A tyrosine on a β-strand, with several arginines around it, marked the site addressed here on an RNase A-like domain-containing protein from Obesumbacterium proteus.

Target sequence: MFTLKSALISRRIINLAVFSSGIFISSMSWAVNTGPVCNNVNSPAFNATTWLQAQENVGGHTIACHIGKSDGWLQTRTATGQVSCPRVPTATTWSDAQSMWNSIRQDVIAFCAATDAGPRVSRTITLPGQATSVVGRGYSSTAPVGTFNVNGNQRAVLVYQQTGSDWFMLTTYPRQ

Starting minibinder, 73 residues: NVPPFLQRLMNRNDELFGAYVDLPDTIREAEDAASGRSPDGDNSPSTQRRKRRAAMRARREFLAMLAVAIADQ

A model of the two together, with the target as the first chain:
């Protein structure tokens, strides 16, 4: 016998219904972002190339399209596209993996401490470096046509993609 | 929301997606400066012109990327 228990069972059923519709299993808030994008981002052992490869392994395009590309490669991308890299009117590249990481690390670390609804979060950030440093290059097929630098205080695009419950960097590239 | 054809193009073109998301931010920055609401307090006429030009550039960049993506479909 447990009349009080019967009333509590009814309230639990109601709470489960509300719980299922609004806040699922007691920890129903969006979980802190996790996955390959967050691998070792606060570790002194962090390695930008290893981090990038982890993103690429699960669908990222940053290595394929935006790391260490020559001016000629960029120009060809604007004319015909490249393997795995659709044609675009303006193509850019980070100078190298470390220049990329130095530029985006603050945003990635903040992302890994945040929560977001998927399946994709994109943003343009202002870079924390100096106007005198060069972090990347580009080629524009539209006026003004030609090559250009991306400086350390300019901008970058970061595209975070969810697969399952995990996040990875789908792409990141510098821009003016 | 986003039209299905645009969503399909953006799923295949990360740069188009990035340009699409950039537009609202640059427009909002230009509107804030024009309305005296810049976060750094700088609403000078030169800042307003700079941010208006940035918003127009972002729109042109998105439209150029969209045109290329449609042509390559």
């Amino acid at each position: 016998m447990f009349t009080l228990k019967s009333a509590l069972i009814s309230r639990r059923i109601i709470n489960l219904a509300v719980f299922s519709s609004g806040i699922f299993i007691s920890s129903m808030s969006w979980a802190v972002n996790t996955g390959p994008v967050c691998n070792n981002v606060n570790s002194p052992a962090f390695n930008a190339t290893t981090w990038l490869q982890a993103q690429e392994n699960v669908g990222g395009h940053t290595i394929a399209c935006h790391i260490g590309k020559s001016d000629g490669w960029l120009q060809t991308r604007t004319a015909t596209g490249q393997v795995s890299c659709p044609r675009v009117p303006t193509a850019t590249t980070w100078s190298d993996a470390q220049s990329m990481w130095n530029s985006i690390r603050q945003d990635v670390i903040a992302f890994c401490a945040a929560t977001d609804a998927g399946p994709r979060v994109s943003r343009t950030i202002t870079l924390p470096g100096q106007a005198t440093s060069v972090v990347g290059r580009g080629y524009s097929s539209t006026a003004p046509v030609g090559t250009f630098n991306v400086n350390g205080n300019q901008r970058a695009v970061l595209v975070y993609q969810q697969t399952g419950s995990d996040w990875f960097m789908l792409t990141t590239y510098p821009r003016q | 929301n986003v039209p299905p054809f645009l969503q399909r193009l953006m799923n295949r073109n990360d740069e188009l997606f990035g340009a699409y998301v950039d537009l609202p931010d640059t427009i909002r920055e230009a509107e804030d400066a024009a309305s005296g609401r810049s976060p750094d307090g700088d609403n000078s006429p030169s800042t307003q012109r700079r941010k208006r030009r940035a918003a127009m550039r972002a729109r042109r960049e998105f439209l150029a990327m969209l045109a290329v993506a449609i042509a390559d479909q």

All structures were computed, and every gain, loss or tie was likewise estimated rather than measured.

In the starting model, the binder's second helix lay against the target's strands, with binder Glu15 resting on that tyrosine, Tyr173. The third helix covered a target loop containing Arg87 and Pro89. Each step changed the best design so far, initially this one, and was compared with it.

The first step, F17M, replaced a second-helix phenylalanine that lay against target Arg120, Ser122 and Val159. Predicted binding was essentially unchanged, and Phe17 stayed. Methionine kept only the Arg120 contact, and binder Met10 lost its backbone hydrogen bond to that arginine. Meanwhile, binder Asn11, Val21 and Asp22 gained contacts with target Arg120, Arg123 and Arg155, respectively, which may have offset the loss of the ring.

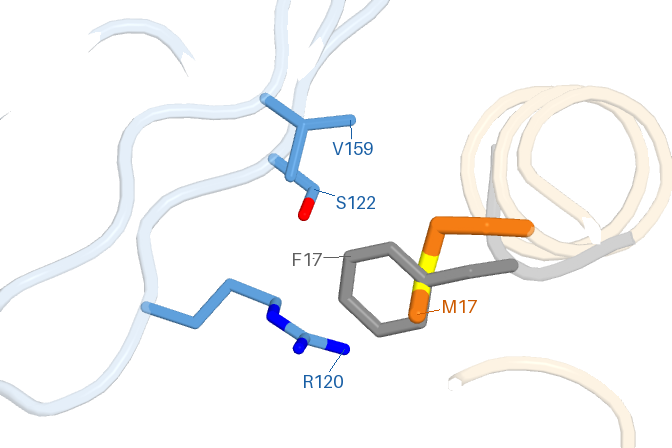
F17M, with the old side chain in gray, the new one in orange, and target Arg120, Ser122 and Val159 in blue. These views use one predicted model apiece and draw its polar contacts as dashes; the description keeps to bonds found in a majority of the models.

Next, F5L altered a first-helix phenylalanine that had no lasting contact with the target. The calculation strongly disfavored it and could not place the binder reliably. The interface contacts offered no explanation.

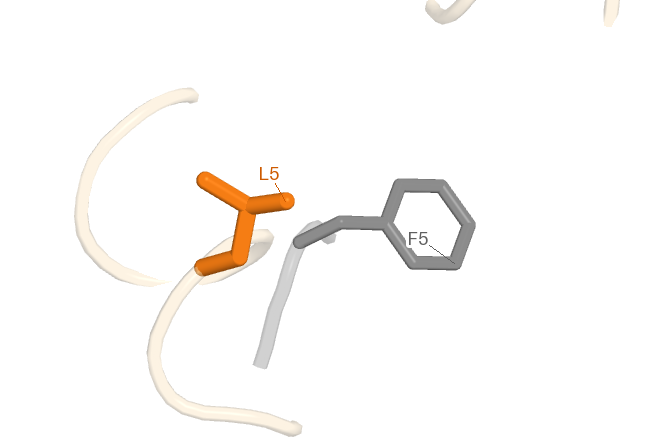
F5L, with no target residue near enough to show.

The third step combined N13D, G18A, I27T and A64E. Binder Asn13, in a loop, rested on target Pro86. In the second helix, Gly18 grazed target Ser122 and Val157 and Ile27 made no regular contact, while third-helix Ala64 met target Pro89. Predicted binding improved, and all four changes were carried forward. Asp13 now only brushed Pro86, Ala18 added light contacts with target Val159 and Tyr173, Thr27 stayed off the interface, and Glu64 still met Pro89. Alanine may have steadied the helix, and added negative charge may have suited the arginine-rich site, but no single change could be credited.

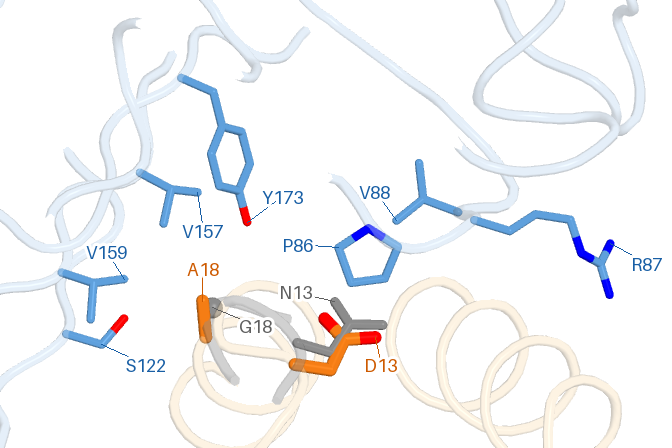
G18A and N13D near target Pro86, Ser122, Val157, Val159 and Tyr173.

R12A, E61M, E64K and D72Y came next. Binder Arg12 skimmed target Pro86 and Glu64 lay on target Pro89, while Glu61 formed salt bridges with target Arg155 and Arg175, and Asp72 with target Arg87. The variant ranked far lower, with no dependable binding geometry. Removing three acidic side chains and adding a lysine probably spoiled the charge match.

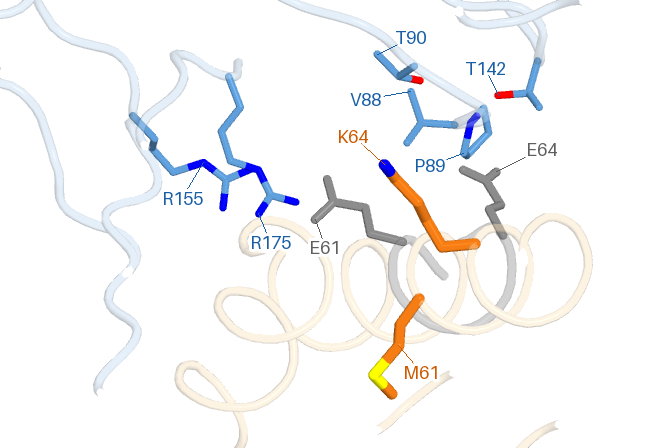
E61M and E64K overlaid on the earlier pose, with target Pro89, Thr142, Arg155 and Arg175.

The fifth step paired N11D, at a first-helix position without stable target contact, with M65I, where the third-helix methionine leaned on target Val88 and Pro89. Predicted affinity decreased sharply, and the pair was dropped. No trustworthy complex emerged to show which change was responsible.

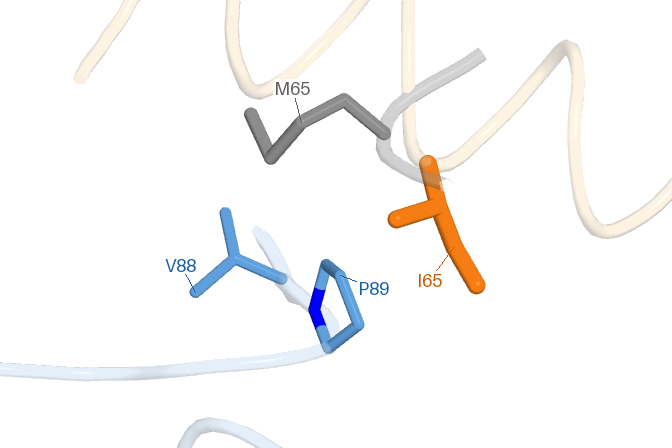
M65I beside target Val88 and Pro89.

A18W and D22I both fell in the second helix. Binder Ala18 lightly touched target Ser122, Val157, Val159 and Tyr173, and Asp22 made a hydrogen bond to target Thr124 and a salt bridge to target Arg175. By the model, this variant was much less likely to bind, and its placement was uncertain. Tryptophan was plausibly too large for the space over the strands, and isoleucine could make neither of the aspartate's polar interactions.

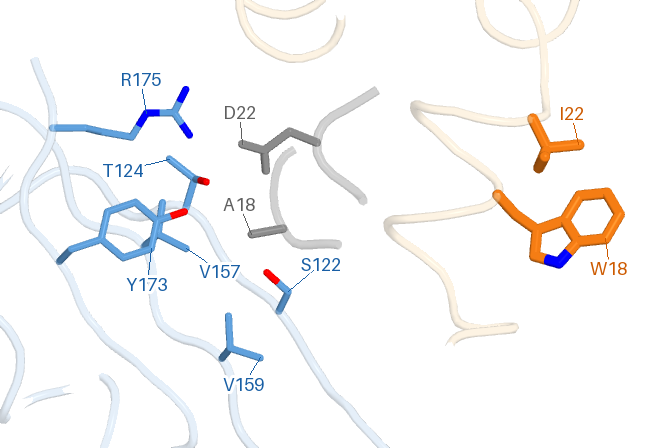
A18W and D22I on the earlier pose, with target Ser122, Thr124, Val157, Tyr173 and Arg175.

The seventh step made D13Y, F17R, D22I and V68S. Binder Asp13 grazed target Pro86, Phe17 covered target Arg120, Ser122 and Val159, Asp22 held target Thr124 and Arg175, and Val68 sat against target Arg87 and Pro89. Predicted binding was greatly reduced, leaving no reliable contacts to inspect. An arginine facing Arg120 could have been repelled, and the other changes removed acidic groups and a nonpolar contact with the loop.

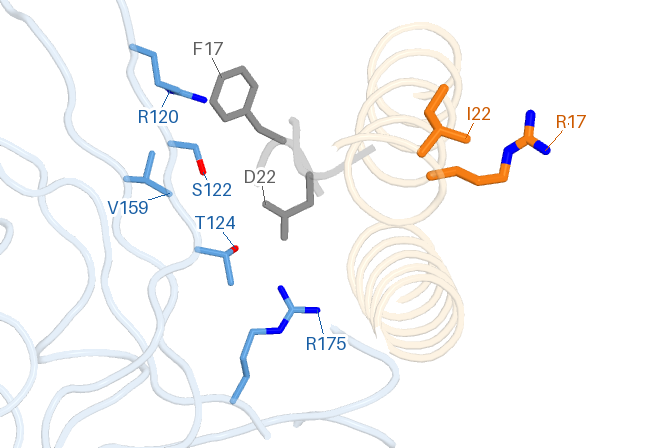
F17R and D22I on the earlier pose, with target Arg120, Ser122, Thr124, Val159 and Arg175.

D13I and V21Y then replaced the binder aspartate near target Pro86 and a second-helix valine resting on target Ser122. The pair was heavily disfavored by the calculation, which settled on no clear complex. Tyrosine may have crowded the strand, although losing a polar, acidic loop residue could also have mattered.

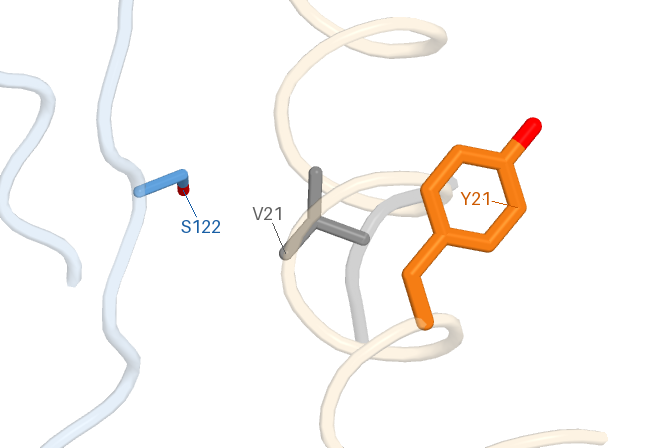
V21Y overlaid on the earlier pose, beside target Ser122.

The ninth step, E64W, changed only the binder glutamate lying on target Pro89. Predicted affinity fell steeply, and the binder could not be positioned with confidence. Aromatic rings often stack well on proline, but here the bulk, the lost charge or both seemed to outweigh any such benefit.

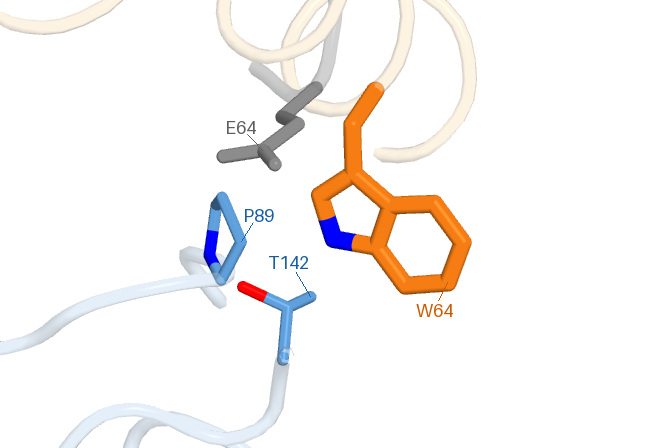
E64W with target Pro89 and Thr142.

A18V, D22P, R57Q and D72E followed together. Binder Ala18 skimmed the target's strands, Asp22 engaged target Thr124 and Arg175, third-helix Arg57 sat near the similarly charged target Arg155, and Asp72 paired with target Arg87. This design ranked much lower and lacked a credible pose. Proline, which has no backbone amide hydrogen, may have distorted the second helix, and branched valine may have fitted poorly at position 18. Any relief of repulsion at position 57 was hidden.

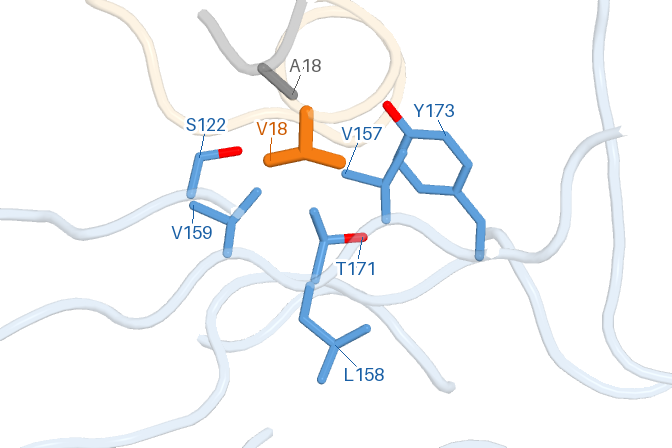
A18V on the earlier pose, with target Ser122, Val157, Val159 and Tyr173.

The eleventh step combined F5L and M65I. Binder Phe5 still had no persistent target contact, and Met65 lay against target Val88 and Pro89. Predicted affinity increased, making this the best design so far. Leu5 stayed off the interface and Ile65 touched only Pro89, while binder Glu15 gained contact with Val88 and Asp22 lost its bridge to target Arg175. Both changes had appeared in strongly disfavored variants, and the contacts did not explain the reversal. Their effects apparently depended on the surrounding sequence.

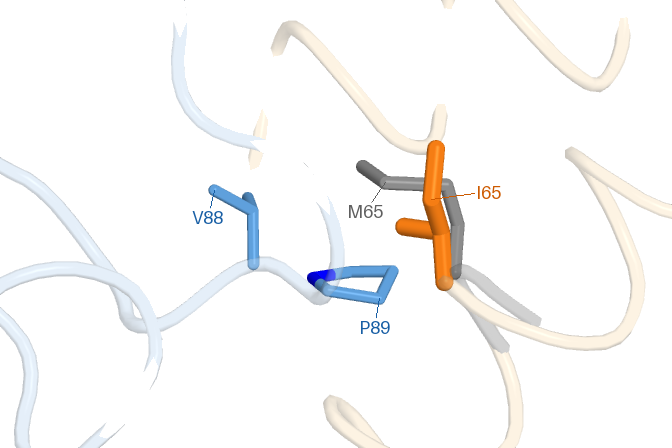
M65I against target Val88 and Pro89.

Then came D22E, E61R, E64A and I65M. Binder Asp22 was hydrogen-bonded to target Thr124, Glu61 bridged target Arg155 and Arg175, Glu64 touched target Pro89 and Thr142, and Ile65 shared Pro89. The ranking hardly moved, so none was kept. Arg61 lay against Arg175 despite their like charges, but the longer Glu22 formed a salt bridge to that arginine, perhaps compensating. Ala64 and Met65 both retained contact with Pro89.

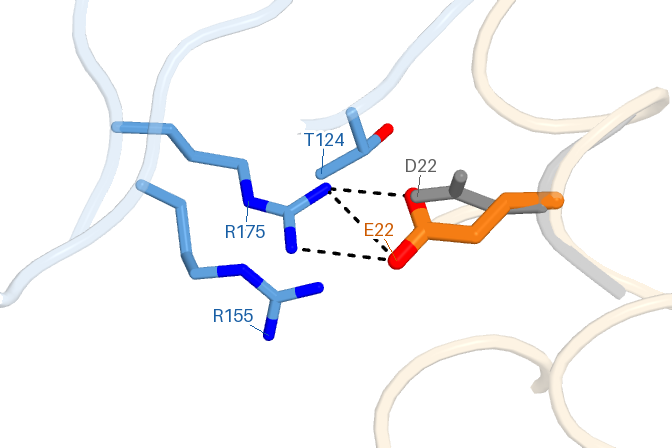
D22E with target Thr124, Arg155 and Arg175.

The thirteenth step made E15D, D22N, E61A and I65L. Binder Glu15 had a hydrogen bond to target His66, a salt bridge to target Arg77 and contacts with target Val88 and Tyr173. The other three residues met, in order, target Thr124, the Arg155 and Arg175 pair, and Pro89. Binding became far less likely by the model, with no well-defined complex. The shorter aspartate may have fallen short of its partners, and this time no acid remained at either position 22 or 61.

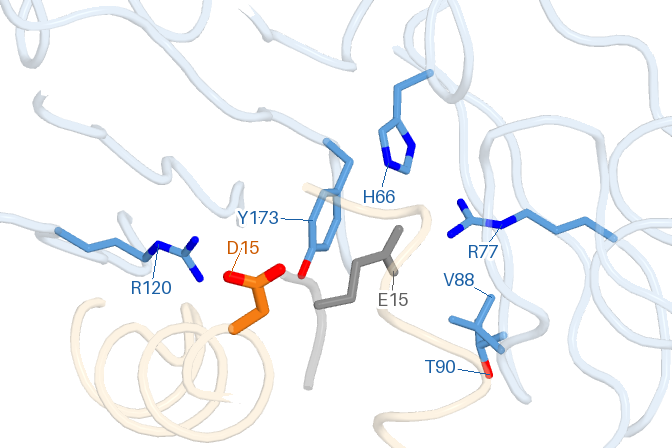
E15D on the earlier pose, with target His66, Arg77, Val88 and Tyr173.

S38A removed a hydroxyl from a binder loop that made no consistent target contact. Predicted binding stayed about level, and serine was retained. Alanine did not engage the target either, which probably explained the tie.

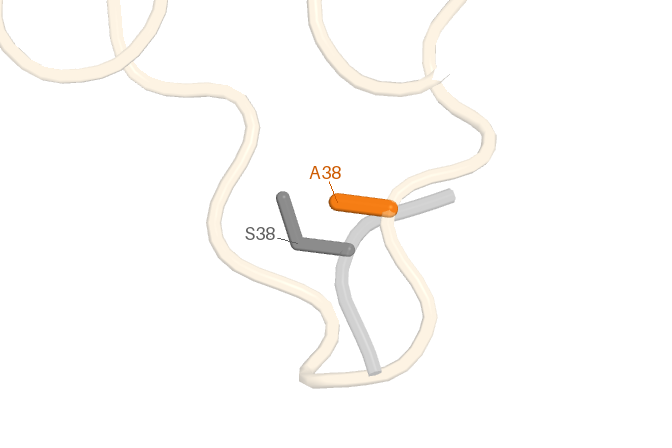
S38A, with no target residue within drawing distance.

P24M replaced a second-helix proline that also lacked a regular target partner. The calculation favored it, and it was carried forward. Met24 made no steady contact itself, but binder Asp22 traded its hydrogen bond with target Thr124 for simple packing and gained a salt bridge to target Arg155. Removing the proline may have let the helix adopt a more regular shape.

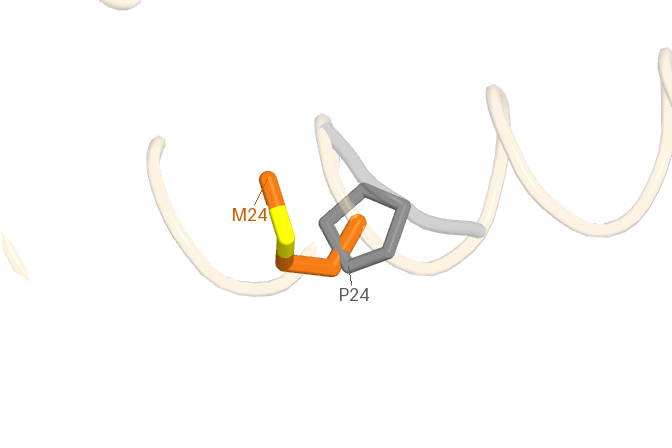
P24M, with no target residue close enough to appear.

The sixteenth step, E15I, changed only the binder glutamate that met target His66, Arg77, Val88 and Tyr173. Predicted binding was reduced, so Glu15 stayed. Isoleucine still lay against Val88 and Tyr173 but lost the hydrogen bond and salt bridge. Although contacts also shifted at binder Asp22 and Arg57, this suggested that the carboxylate supplied something nonpolar packing could not.

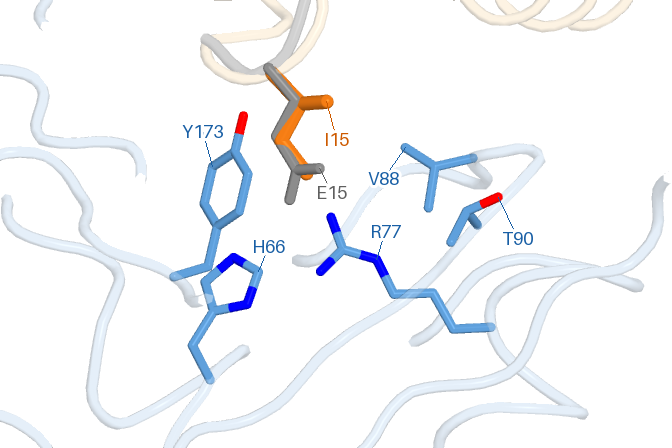
E15I among target His66, Arg77, Val88, Thr90 and Tyr173.

D14L, E15L, R57H and E61A were tried together. Binder Asp14 was hydrogen-bonded to target His61 and nestled against target Leu170 and Thr171, and Glu15 had the partners just described. Binder Arg57 touched target Arg155, while Glu61 bridged target Arg155 and Arg175. Predicted affinity dropped greatly, and no convincing arrangement was found. The likely cause was the combined loss of three acids with polar partners.

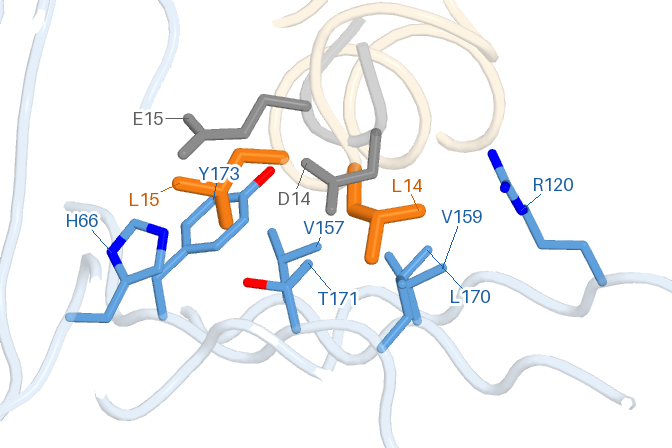
E15L and D14L on the earlier pose, with target His66, Leu170, Thr171 and Tyr173.

V21A trimmed the binder valine resting on target Ser122. The variant ranked about the same and was not adopted. Alanine only grazed Ser122, but binder Asp22 regained its hydrogen bond to target Thr124, possibly balancing the loss.

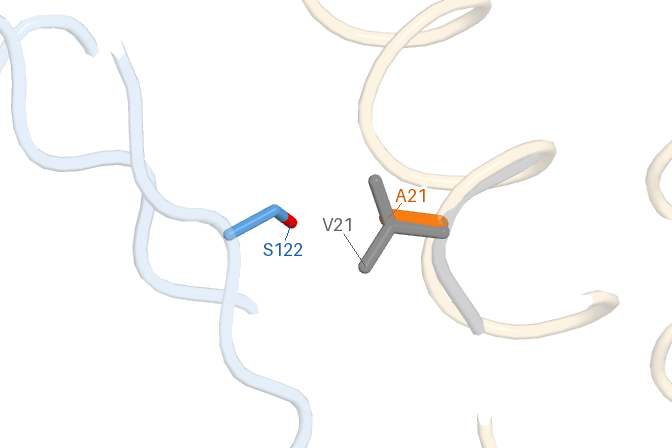
V21A next to target Ser122.

The best design overall came from the fifteenth step and carried F5L, N13D, G18A, P24M, I27T, A64E and M65I. It ranked far higher than the start, with a confidently predicted interface.

Final sequence: NVPPLLQRLMNRDDELFAAYVDLMDTTREAEDAASGRSPDGDNSPSTQRRKRRAAMRARREFLEILAVAIADQ

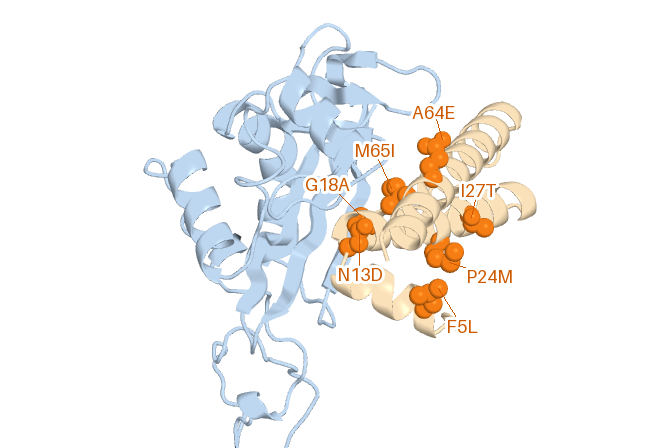
The final complex, with the target in pale blue, the binder in pale orange and side chains that differ from the start as orange spheres.

Overall, the predictions favored an acidic binder face against this arginine-rich site. The clearest case was Glu15, reaching target His66 and Arg77. Binder Asp14 at target His61, Asp22 and Glu61 around target Arg155 and Arg175, and Asp72 at target Arg87 fitted the same pattern, though they were changed only in groups. Packing came from binder Phe17 and Val21 on the strands, where methionine and alanine, respectively, were tolerated, and from Glu64, Ile65 and Val68 around target Pro89. The favored designs had a small alanine at position 18, and the best lacked the helical proline at 24. The predictions argued against tryptophan at 64 and, less directly, against bulky rings at 18 or 21, proline at 22, and stripping several acids from the interface without a compensating salt bridge.